Engineer: The target is protein RnfH from Tolumonas auensis: MPDQIQIEVVYALPMRQTTLTLKINTGSSVEDAIRESGILARHPEIDLAVNKVGLFGRAVALSTRLERPTRIEIYRPLLADPKEIRRQRAEKAKLQSLK

The starting minibinder is: MSLEEAMIMIADALLQYYANYGIEEDDDPEMKRIGRLVLKIRRENLGASQPELIRLVLSDPELRKFAEELAEFVVEEEEAAQ

In silico complex, binder last:
């Protein structure tokens, strides 16, 4: 098992993203990797108590240990909930059909 | 906002929603199908940027139609509130 592994940390906006690459000790937590990357300084709006993080589109705990090279994704809070938008649209359409 | 801007917003929200919550057991069949399509795009495009993922979502005929329906509603609601 290598001493260190190469990790990418990504924070994506709809039209661009920040990707930082670093080497960390094997077995480091996701939180440690994020803090060591410097991405929080570049994006002060990130708050790990609020923003979920994940690996390849699946949310994981900050305590997750990293044993292999991987990409950590920091997700934005939902500003638009597509499930709620869909529900609202269906409710409005139902009311209009009763005219 | 424009319909195109709203469609980008919806595609981004779908990517963020399923990344945050996954497909839930009590989701209705349409939301499960949409979620499976979104997650398939992520799985097949590991390493793609967010703009690339949004473009791929809006290129899928089913996801595009779903996004257009919600985006039209969002634009309509925004205009009514002004």
């Amino acid at each position: 098992m290598p001493d260190q592994i190469q990790i990418e940390v990504v924070y994506a906006l709809p039209m661009r993203q920040t990707t930082l690459t670093l080497k960390i000790n094997t077995g480091s937590s996701v939180e440690d990797a994020i803090r060591e990357s410097g991405i929080l300084a570049r994006h002060p709006e990130i708050d790990l108590a609020v923003n979920k993080v994940g690996l390849f589109g699946r949310a994981v705990a900050l305590s997750t240990r990293l044993e292999r090279p991987t990409r950590i994704e920091i997700y934005r809070p939902l500003l638009a909930d597509p499930k709620e938008i869909r529900r609202q649209r269906a409710e409005k359409a139902k009311l209009q059909s009763l005219k | 906002m424009s319909l195109e801007e709203a469609m980008i917003m919806i595609a981004d929200a779908l990517l963020q929603y399923y990344a945050n919550y996954g497909i839930e057991e009590d989701d209705d069949p349409e939301m499960k199908r949409i979620g499976r399509l979104v997650l398939k795009i992520r799985r097949e495009n590991l390493g793609a940027s967010q703009p690339e993922l949004i473009r791929l979502v809006l290129s899928d005929p089913e996801l595009r139609k779903f996004a257009e329906e919600l985006a039209e509603f969002v634009v309509e609601e925004e205009e009514a509130a002004q």

Analyst: All structures and binding effects here are computed, not measured.

Engineer: Is the binder any worse or better after L70E?

Analyst: It is predicted to bind about the same. In binder helix 4, leucine rests against target P82, I85 and R86. Glutamate gives up P82 but hydrogen-bonds to the R86 backbone and forms a salt bridge with target R89. Polar gains may offset lost hydrophobic contact. The parent sequence stays.

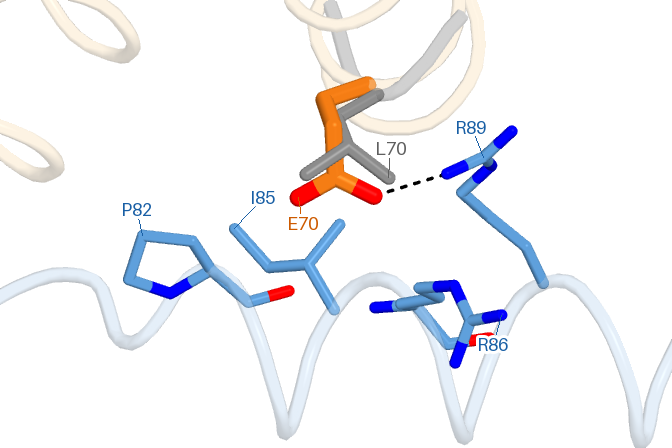
L70E, with the old side chain gray, the new one orange, and target P82, I85, R86 and R89 blue. Only one of the repeated predictions is pictured each time, with dashes for its possible hydrogen bonds; only those that persist from model to model count as bonds in the text.

Engineer: Does G47H improve binding, or is it a liability?

Analyst: Neither; it is predicted to be neutral and is not kept. Like glycine, histidine at this binder loop position only grazes target R71, and it adds just a glancing contact with target E8.

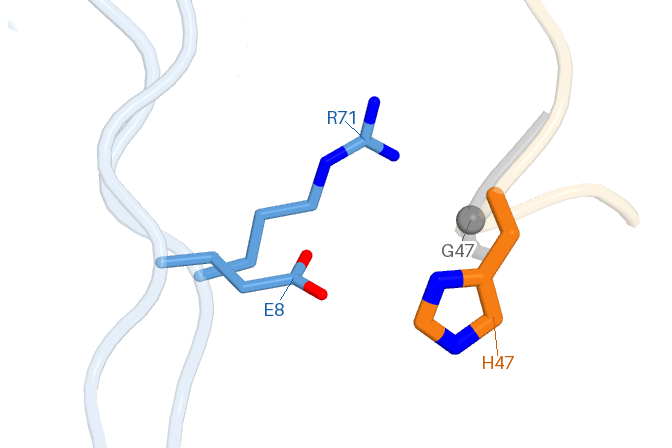
G47H beside target E8 and R71.

Engineer: After L46R and G47Y, how well does the design bind?

Analyst: Far better than before, by prediction. Binder R46 retains leucine's contact with target F56 and adds a hydrogen bond from its backbone to target R71. Where glycine hardly reached the target, Y47 lies against E8, F56 and R71. Its broad ring plausibly covers unused surface, though this design cannot separate the mutations. Both enter the parent sequence.

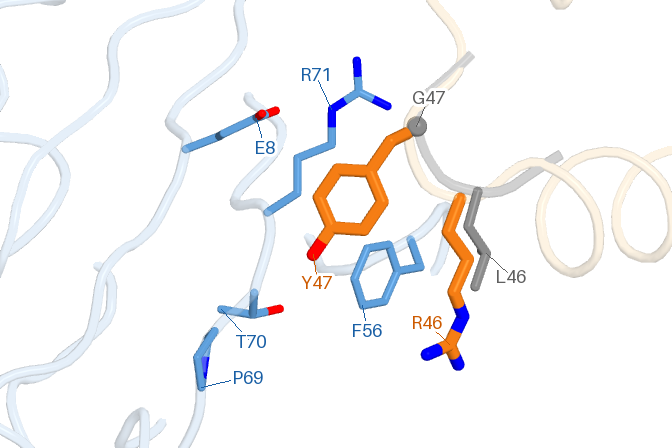
L46R and G47Y with target E8, F56, P69, T70 and R71.

Engineer: How does A13N affect the bound state?

Analyst: Its modelled stability is about the same. Alanine in binder helix 1 touches target A80 and P82. Asparagine stays against A80 and hydrogen-bonds to its backbone but loses P82, apparently an even exchange. Alanine stays.

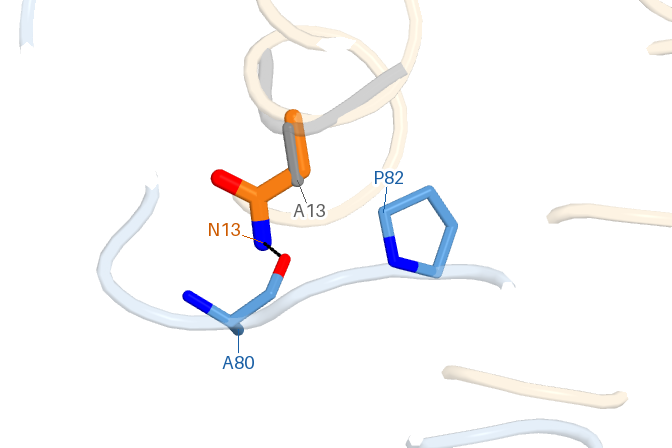
A13N beside target A80 and P82.

Engineer: Which way does affinity move with Q16F and I54V?

Analyst: Downward, in the prediction, so neither is kept. In binder helix 1, Q16 hydrogen-bonds to the backbone of target R76. Phenylalanine's side chain cannot, and instead meets target K52, Y75 and L78. In helix 3, valine preserves isoleucine's contact with target P14. The bulky ring or the shorter valine could each be responsible.

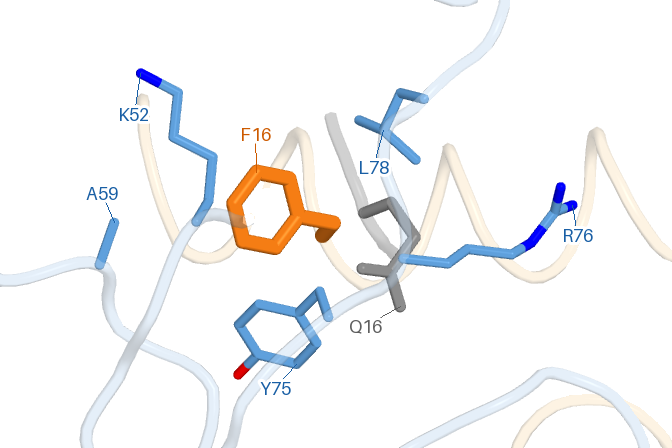
Q16F among target K52, A59, Y75, R76 and L78.

Engineer: Is A13N with R46P affinity-enhancing, affinity-reducing or neutral?

Analyst: Strongly affinity-reducing, as computed, and both are dropped. Binder N13 again bonds to the target A80 backbone and was neutral alone, which points to R46P. Proline retains the contacts with target F56 and R71, but neighbouring binder Y47 loses target E8 and F56. Proline's restricted backbone may leave the tyrosine poorly positioned.

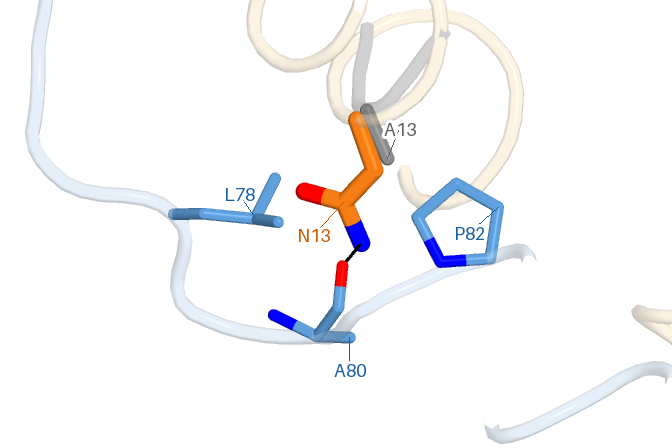
A13N with target L78, A80 and P82.

Engineer: With Y17D and E69S, is the binder worse or better than the parent sequence?

Analyst: It is expected to bind about the same. In binder helix 1, Y17 spans target L78, P82 and K83; aspartate keeps only L78 and approaches the like charge of target D81. In helix 4, serine replaces glutamate's packing against target R89 with hydrogen bonds. The effects may cancel, or both may be small. Neither is kept.

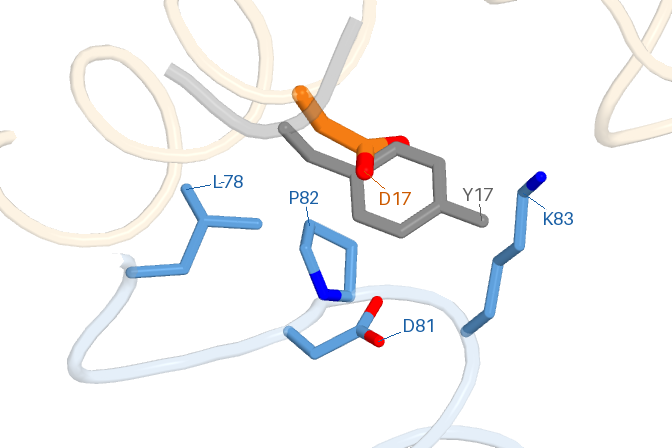
Y17D near target L78, D81, P82 and K83.

Engineer: Do M31E and F73W help binding or hinder it?

Analyst: They are a predicted liability, so the parent sequence stands. In binder helix 2, methionine lies against target K83 and R86; glutamate keeps K83 and forms salt bridges with target R86 and R87. In helix 4, tryptophan retains target Q88 and R89 while exchanging K92 for I85. These contacts do not explain the decline.

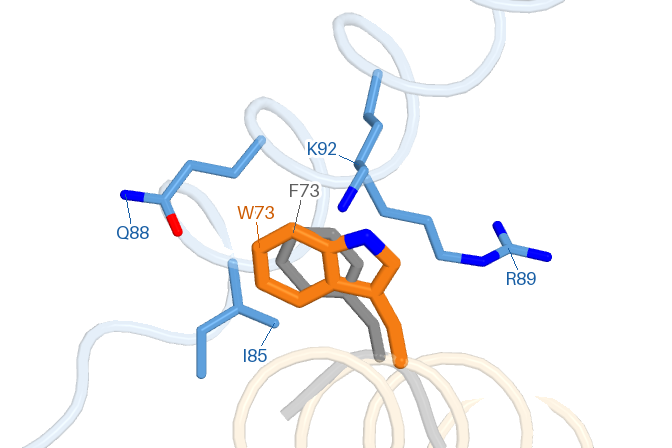
F73W with target I85, Q88, R89 and K92.

Engineer: How well does the design bind after N20Q and Q50N?

Analyst: Far better, according to the prediction. In binder helix 1, the longer Q20 loses a backbone hydrogen bond to target K52 but still touches it, and reaches target Y75 and the R76 backbone. In helix 3, the shorter N50 keeps target A12 and Q17 and adds hydrogen bonds to the L13 and P14 backbone. Amide reach may now suit the target's main chain, though neither mutation is isolated. Both join the parent sequence.

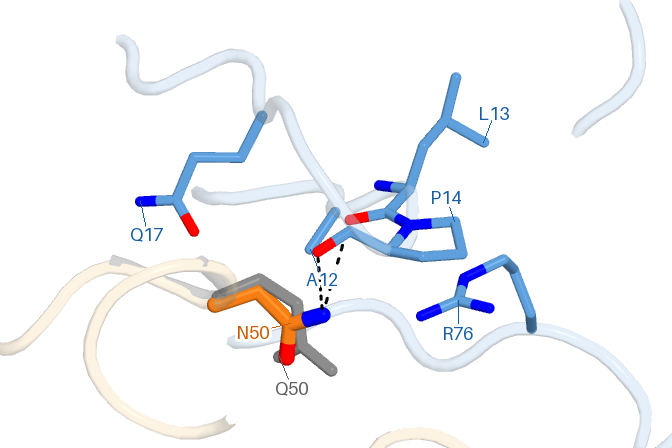
Q50N among target A12, L13, P14, Q17 and R76.

Engineer: What does D28P do to the bound state?

Analyst: Its computed stability hardly changes. This binder loop residue exchanges a salt bridge with target R86 for simple packing against it, suggesting that the bridge is dispensable. The parent sequence keeps aspartate.

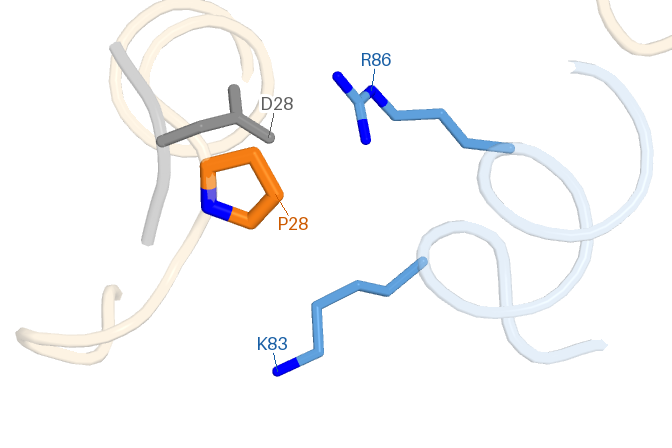
D28P beside target K83 and R86.

Engineer: Where does affinity go with Q16M and N50Y?

Analyst: Predicted affinity stays about level, and neither is adopted. Binder M16 loses glutamine's hydrogen bond to target R76 but lies along Y75 and R76. Binder Y50 replaces the bonds to the target L13 and P14 backbone with packing against those residues. Added surface contact may compensate, so these hydrogen bonds do not look essential.

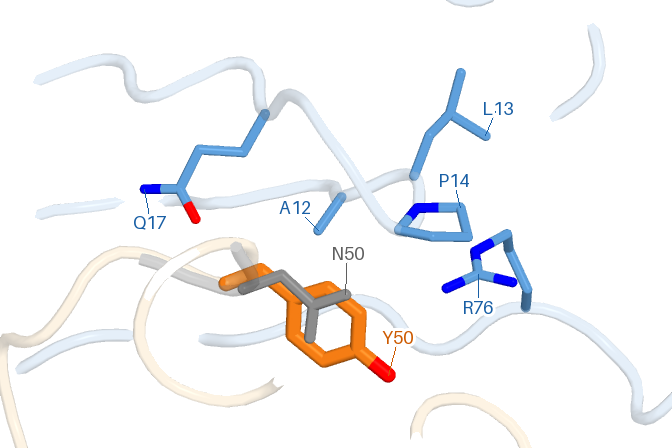
N50Y among target A12, L13, P14, Q17 and R76.

Engineer: Would you class Y47M as enhancing, reducing or neutral for affinity?

Analyst: Strongly reducing, by prediction, so tyrosine stays. Its ring sits against target E8, F56 and R71, whereas methionine only skims them. Binder A48 also loses its backbone hydrogen bond to R71. Since glycine and histidine also made little contact, this site seems to need the reach of a large aromatic side chain.

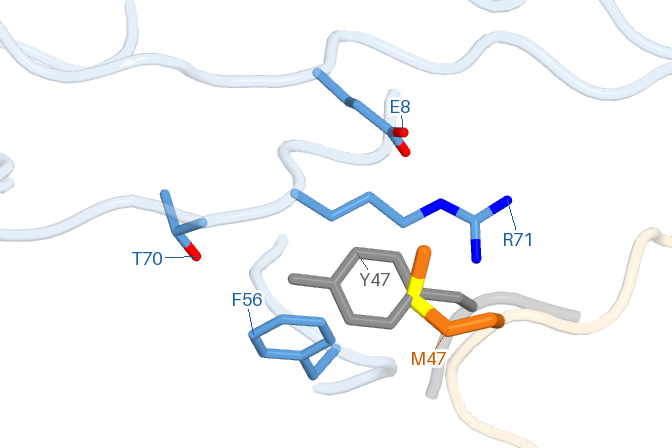
Y47M with target E8, F56, T70 and R71.

Engineer: Is the binder worse or better after A19Y and L70F?

Analyst: It is predicted to bind far worse, and both are discarded. In binder helix 1, Y19 keeps alanine's contacts with target G57, A59 and Y75. Binder F70 trades target P82 for R89. Elsewhere, target K83 loses its hydrogen bond with binder Y17 and its salt bridges with binder E24 and D27. Extra bulk may shift the interface, but either mutation could be the cause.

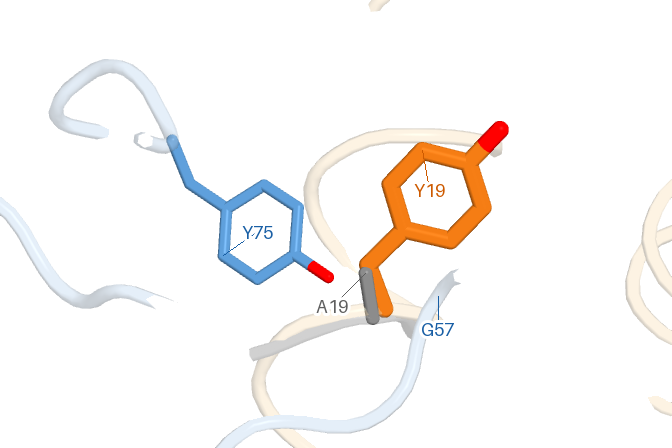
A19Y beside target G57 and Y75.

Engineer: Is L39E an improvement or a liability?

Analyst: It slightly improves predicted binding and enters the parent sequence. In binder helix 2, leucine only brushes target G57, and glutamate only brushes target R58. Longer-range attraction to that arginine is plausible, but no firm new contact explains the gain.

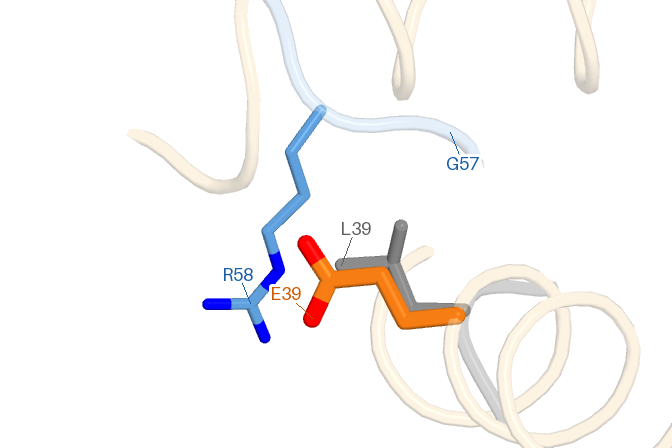
L39E near target G57 and R58.

Engineer: How well does it bind with A13V and F73N?

Analyst: About as well as before, in the model. Binder V13 meets target A80 and P82 as alanine does. Binder N73 replaces the ring's packing against target Q88 and K92 with hydrogen bonds, and touches target I85 and R89. That target helix seems to accept a polar partner too. Neither mutation is carried forward.

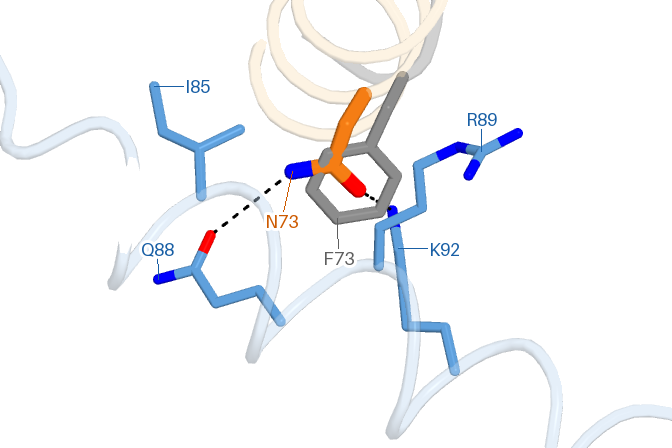
F73N with target I85, Q88, R89 and K92.

Engineer: How would you characterise the impact of Q20Y and E76Y on the bound state?

Analyst: It is predicted to be greatly destabilised, so neither is kept. Binder Y20 retains glutamine's partners and adds target L78, but neighbouring binder A19 loses target G57 and its backbone pairing with A59. In helix 4, E76 scarcely reaches target K92, and tyrosine there finds no lasting contact. Crowding around binder position 20 is a possible cause, though E76Y cannot be excluded.

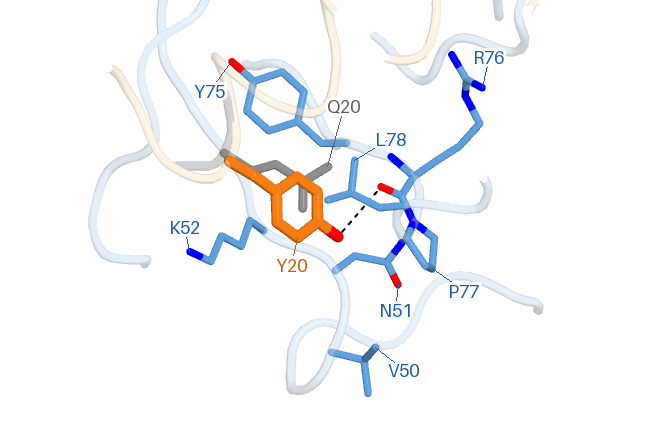
Q20Y among target K52, Y75, R76 and L78.

Engineer: Which design is best overall?

Analyst: The one carrying N20Q, L39E, L46R, G47Y and Q50N. It is predicted to bind far better than the start, with a confidently modelled interface.

Its sequence is: MSLEEAMIMIADALLQYYAQYGIEEDDDPEMKRIGRLVEKIRRENRYASNPELIRLVLSDPELRKFAEELAEFVVEEEEAAQ

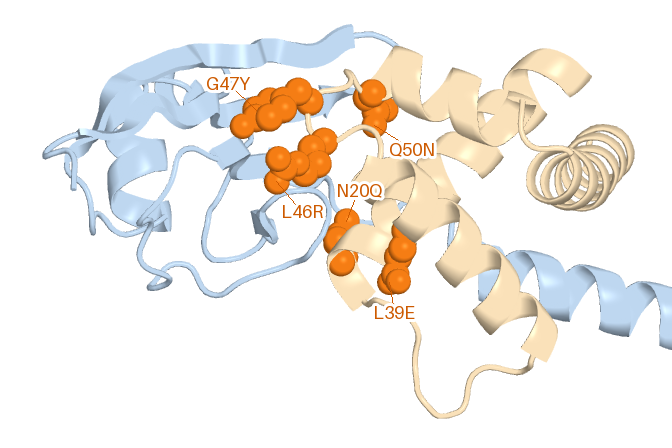
The final complex, with the target pale blue, the binder pale orange and side chains that differ from the start as orange spheres.

Engineer: What does this target want from a binder?

Analyst: Most clearly, the predictions favor tyrosine at binder position 47, against target E8, F56 and R71. They also favor glutamine at 20 together with asparagine at 50, amides that reach the target backbone at R76 and at L13 and P14, although tyrosine at 50 is tolerated alongside methionine at 16.

Around these, the favored design keeps a small alanine at 19 against target G57 and Y75, and sets A13, L14, Y17 and L70 around target P82. Its acidic residues at 24, 27, 28 and 30 face target K83 and R86, and glutamate at 39 adds a slight predicted benefit. Positions 13, 28 and 70 each tolerate a quite different side chain.

The predictions disfavor methionine at 47 and, by inference, proline at 46. Designs with new aromatics at 16, 19 or 20, or tryptophan at 73, also fare worse, though each carries a second mutation. Added salt bridges do not reliably raise predicted affinity, so check what a mutation costs its neighbours as well as what it gains.